Side-chain swaps in an antibody Fv against human DDX59

The target, from the probable ATP-dependent RNA helicase DDX59: NVRQIILWVEDPAKKKKLFEILNDKKLFKPPVLVFVDCKLGADLLSEAVQKITGLKSISIHSEKSQIERKNILKGLLEGDYEVVVSTGVLGRGLDLISVRLVVNFDMPSSMDEYVHQIGRVGRLGQNGTAITFINNNSKRLFWDIAKRVKPTGSILPPQLLNSP

The starting Fv, with its heavy and light chains each numbered sequentially: VH: QVQLQESGPGLVKPSQTLSLTCTVSGYTFTDYIIHWVRQAPGQGLEWMGIINPSGGRTSYAQKFKDRLTISKDTSKNQVVLTMTNMDPVDTATYYCARFHWDWSGEYFDYWGHGTLVTVSS VL: DIVMTQTPLSLPVTPGEPASISCRASQSVVQFLAWYQQKPGQAPRLLIYDASNRATGIPPRFSGSGYGTDFTLTINNIESEDAAYYFCQQRSQYPLTFGEGTKVEIK

However plausible they look, the structures and binding effects described here are computed, not measured.

Variant 1. Light Y94W deserves a look, because it is predicted to impair binding severely relative to the starting design, the first reference. In CDR-L3, the tyrosine lies against target K39, L40, H61 and E63 and hydrogen-bonds to target D43. With tryptophan, the Fv cannot be placed reliably on the target. The larger ring may not fit, and it lacks the tyrosine's hydroxyl.

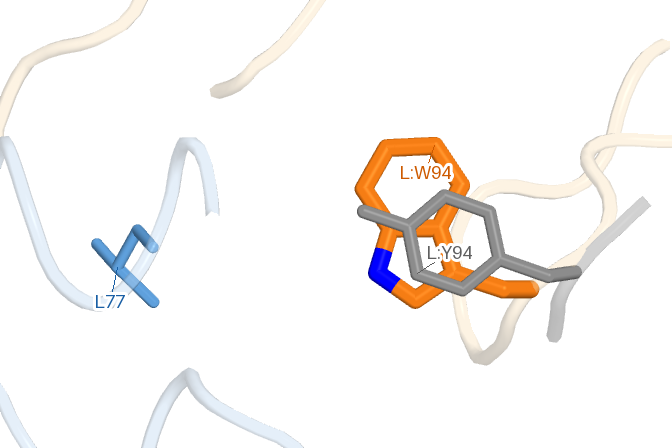
Light Y94W, with the old binder laid onto the new pose, showing the old side chain in gray, the new one in orange and target L77 in blue. Each close-up shows one of several predicted models, with close polar atoms joined by dashes; the text goes by what most predictions agree on, which may be fewer bonds.

Variant 2. For heavy W103R, the predicted strength of binding shrinks sharply. This CDR-H3 tryptophan rests on target K15, K16, F19 and I52, whereas the arginine variant has no dependable binding mode. The swap probably removes a broad nonpolar contact while bringing a positive charge toward the lysines.

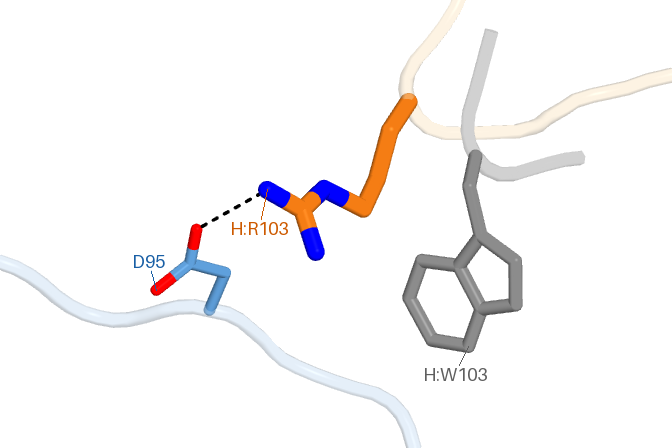
Heavy W103R and target D95, with the old binder overlaid on the new pose.

Variant 3. It seems from the prediction that light Q31R binds the target more strongly than the reference. The CDR-L1 glutamine only grazes target D11 and N137. Arginine settles against target D11 and forms salt bridges with both it and target D106, which apparently outweigh the like charge of nearby target K14. This variant becomes the reference.

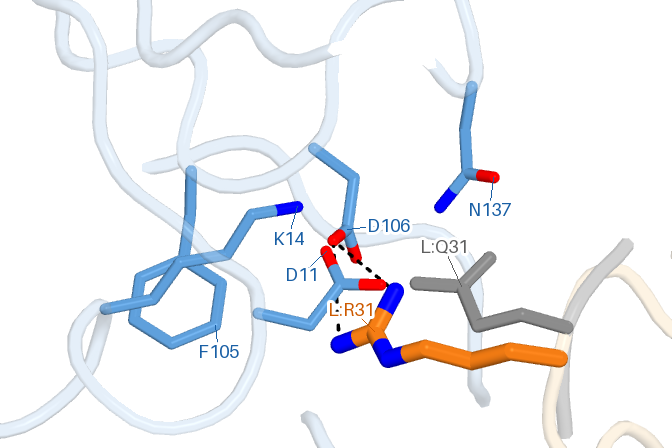
Light Q31R among target D11, K14, F105, D106 and N137.

Variant 4. If heavy F99K is engineered into the reference, the target is expected to find it a far looser partner. The CDR-H3 phenylalanine covers target L40 and L44, neighbors on one face of a helix. Lysine leaves the complex uncertain, plausibly because leucines offer nothing to compensate for burying a charge.

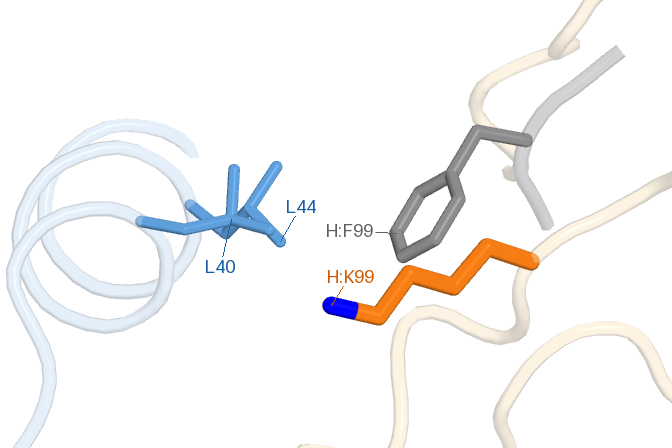
Heavy F99K with target L40 and L44.

Variant 5. Following light S92I, modelled binding is greatly reduced. The CDR-L3 serine makes a backbone-to-backbone hydrogen bond with target K39, and the isoleucine variant yields no trustworthy structure. Isoleucine has the same backbone groups, so that contact alone does not explain the loss, though a bulky, branched side chain might distort the loop.

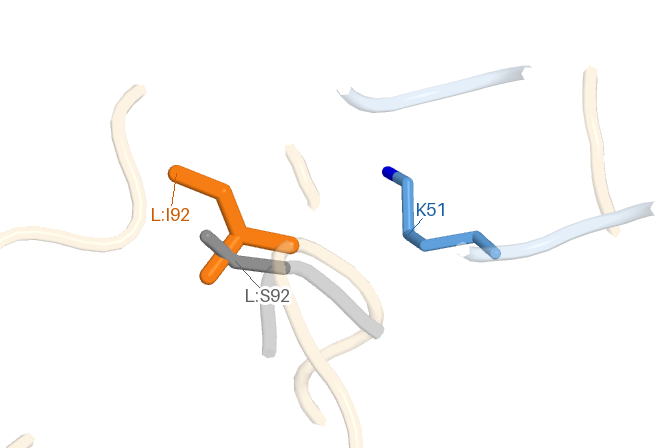
Light S92I and target K51, with the old binder overlaid on the new pose.

Variant 6. Heavy F99L deserves a look, because it is predicted to improve binding. Leucine keeps the phenylalanine's contacts with target L40 and L44. Further along the loop, heavy W101 gains contact with target I52, heavy S104 meets target P12, and heavy G105 recovers a backbone hydrogen bond to target K15 seen in the starting design. A smaller side chain that is still hydrophobic may let CDR-H3 seat more closely. The swap joins light Q31R in the reference.

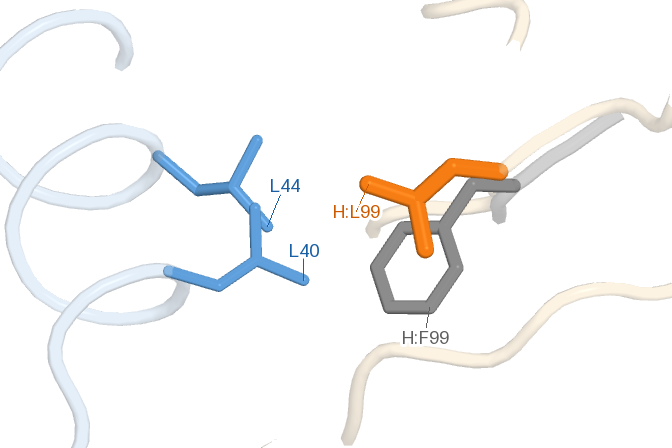
Heavy F99L with target L40 and L44.

Variant 7. For light Y94W, now made in the updated reference, computed binding strength again falls steeply. The tyrosine still touches target K39, L40, H61 and E63 and bonds to target D43, while tryptophan again gives no reliable arrangement. The repeat suggests a local problem that the swaps adopted elsewhere do not relieve.

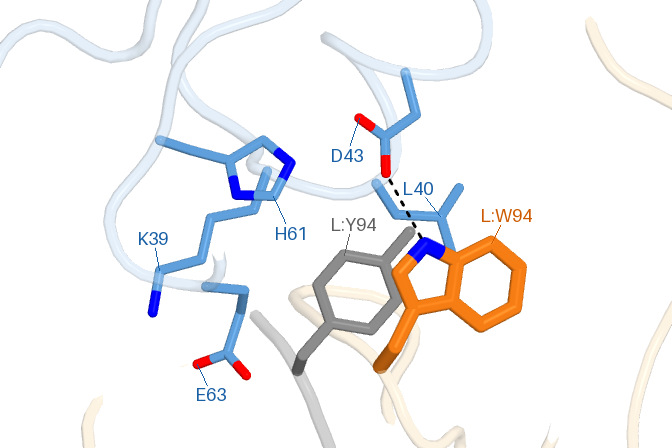
Light Y94W with target K39, L40, D43, H61 and E63.

Variant 8. The light L96K variant appears, as modelled, to bind far less strongly than the reference. This CDR-L3 leucine only brushes target L40, yet with lysine the Fv has no well-defined position. So slight a contact hardly accounts for the drop. The charge may be poorly tolerated beside the hydrophobic patch, or may disturb packing between the heavy and light chains.

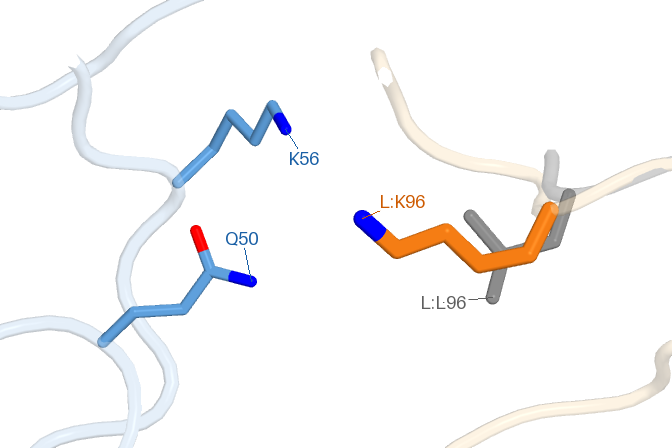
Light L96K and target Q50 and K56, with the old binder overlaid on the new pose.

Variant 9. If light Y94I is built in, the target is predicted to find the Fv a much looser partner. Isoleucine retains contact with target E63 but gives up target K39, L40 and H61, along with the hydrogen bond to target D43. Elsewhere, heavy D31 loses its salt bridge to target K51, heavy I33 parts from target L44, and heavy R57 no longer rests against target D43. With both a larger and a smaller replacement faring badly, tyrosine's shape and hydroxyl seem to help position the whole Fv.

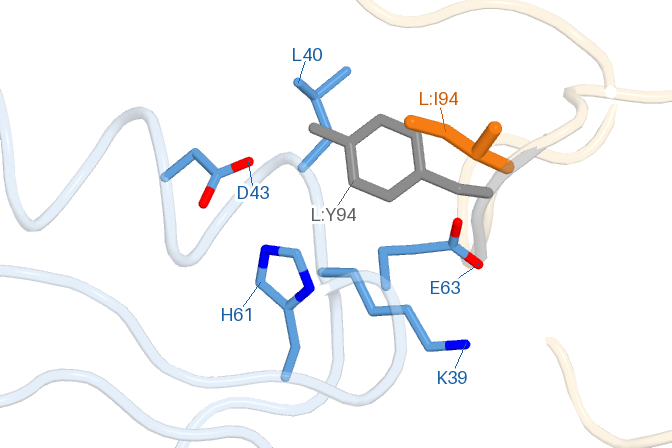
Light Y94I with target K39, L40, D43, H61 and E63.

Variant 10. Following heavy I33F, predicted binding is essentially unaltered. The CDR-H1 isoleucine touches only target L44, and phenylalanine extends this to target L40 and D43. Meanwhile, heavy R57 trades its salt bridges with target D43 and E47 for one with target E68, ending up against the like-charged target K64. Gains and losses may cancel, and the reference keeps its isoleucine.

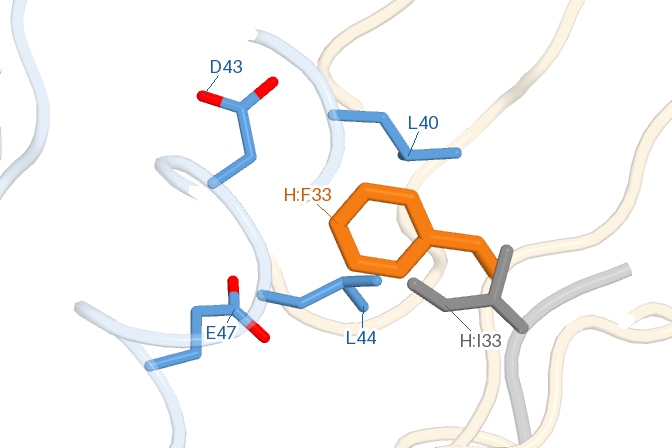
Heavy I33F with target L40, D43, L44 and E47.

Variant 11. Heavy I33W merits attention, because it improves computed binding. Like phenylalanine, tryptophan spreads from target L44 onto L40 and D43, and heavy R57 again leaves target D43 and E47 for E68. Tryptophan also hydrogen-bonds to target E47, which a phenyl ring cannot do, and this is the likeliest reason the two aromatics differ. The swap is carried into the reference.

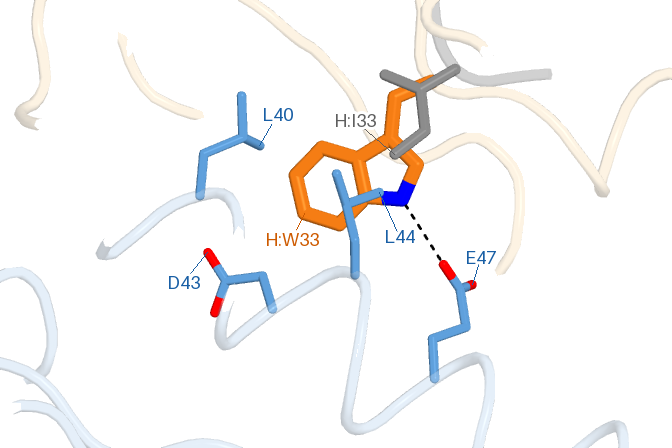
Heavy I33W with target L40, D43, L44 and E47.

Variant 12. For heavy L99E, the expected strength of binding drops a long way. Leucine sits against target L40 and L44, whereas glutamate produces no convincing complex. Together with the lysine in variant 4, this suggests that the patch rejects charge of either sign.

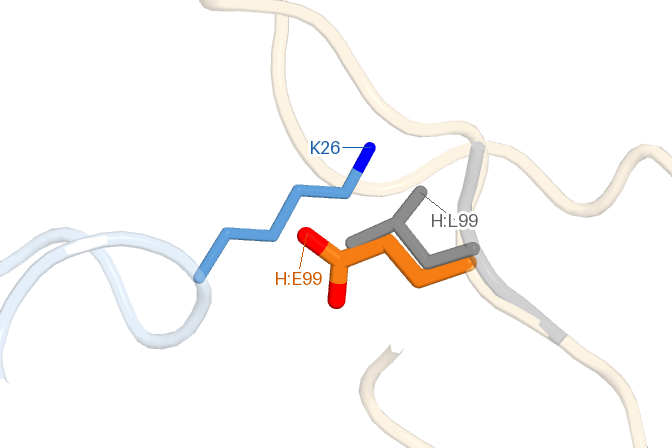
Heavy L99E and target K26, with the old binder overlaid on the new pose.

Variant 13. The heavy R57H variant seems, in the prediction, to bind about as strongly as the reference. The CDR-H2 arginine leans on target K64 and forms a salt bridge with target E68. Histidine makes no lasting contact with the target, although heavy E106 gains packing against target K15. The arginine's bridge probably adds little, perhaps being offset by the neighboring lysine's charge. The reference is unchanged.

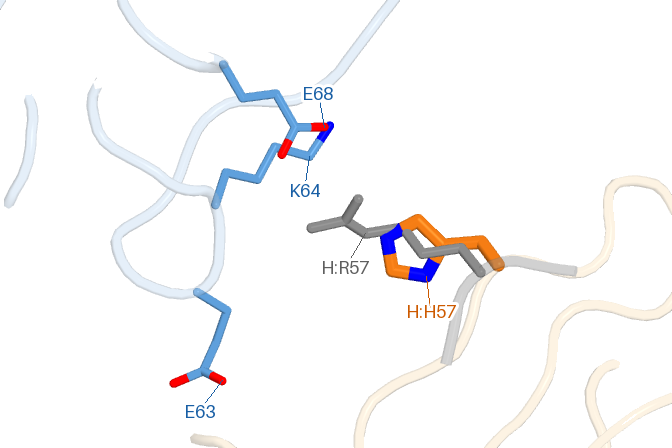
Heavy R57H with target E63, K64 and E68.

Variant 14. If heavy E106D is introduced, the target is expected to find the Fv much the same partner. The shorter acid in CDR-H3 preserves both the salt bridge to target K15 and the contact with target L44. Heavy I50 now reaches target L40 and heavy W101 reaches target F19, while target K39 loses its backbone bond to light S92 and its packing with light Q93. These shifts appear to balance, and the swap is not kept.

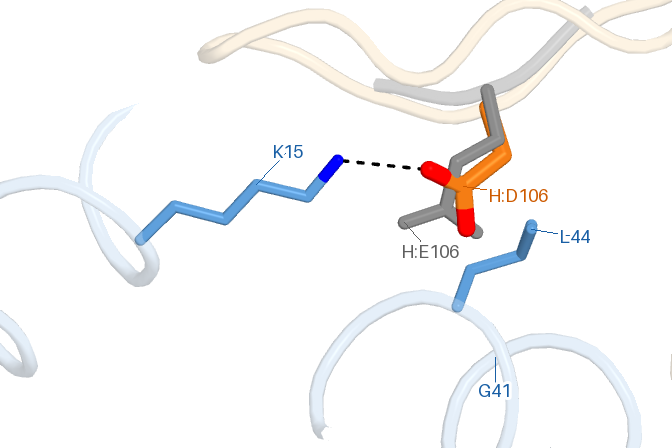
Heavy E106D with target K15, G41 and L44.

The best design overall is variant 11, which combines light Q31R, heavy F99L and heavy I33W and is predicted to bind far better than the start, with a confidently modelled interface.

Its sequence: VH: QVQLQESGPGLVKPSQTLSLTCTVSGYTFTDYWIHWVRQAPGQGLEWMGIINPSGGRTSYAQKFKDRLTISKDTSKNQVVLTMTNMDPVDTATYYCARLHWDWSGEYFDYWGHGTLVTVSS VL: DIVMTQTPLSLPVTPGEPASISCRASQSVVRFLAWYQQKPGQAPRLLIYDASNRATGIPPRFSGSGYGTDFTLTINNIESEDAAYYFCQQRSQYPLTFGEGTKVEIK

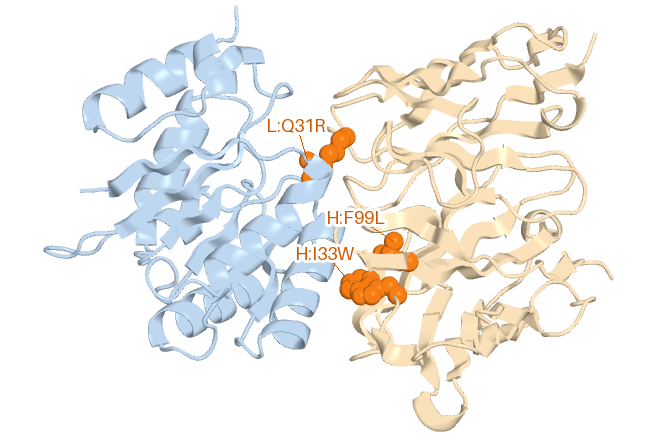
The whole final complex, with the target in pale blue, the binder in pale orange and the side chains of light R31, heavy W33 and heavy L99 as orange spheres.

For this target, the predictions favor hydrophobic cover over its L40 and L44. Leucine serves better than phenylalanine at heavy 99, and tryptophan at heavy 33 combines packing with a hydrogen bond to target E47. They also favor keeping tyrosine at light 94, bonded to target D43, and tryptophan at heavy 103, against target K15, K16, F19 and I52.

Around that core, they favor arginine at light 31, facing target D11 and D106. Either acid at heavy 106 pairs with target K15, and heavy 57 accepts histidine as readily as arginine. The predictions argue against a charge at heavy 99, lysine at light 96, arginine at heavy 103, isoleucine at light 92, and tryptophan or isoleucine at light 94.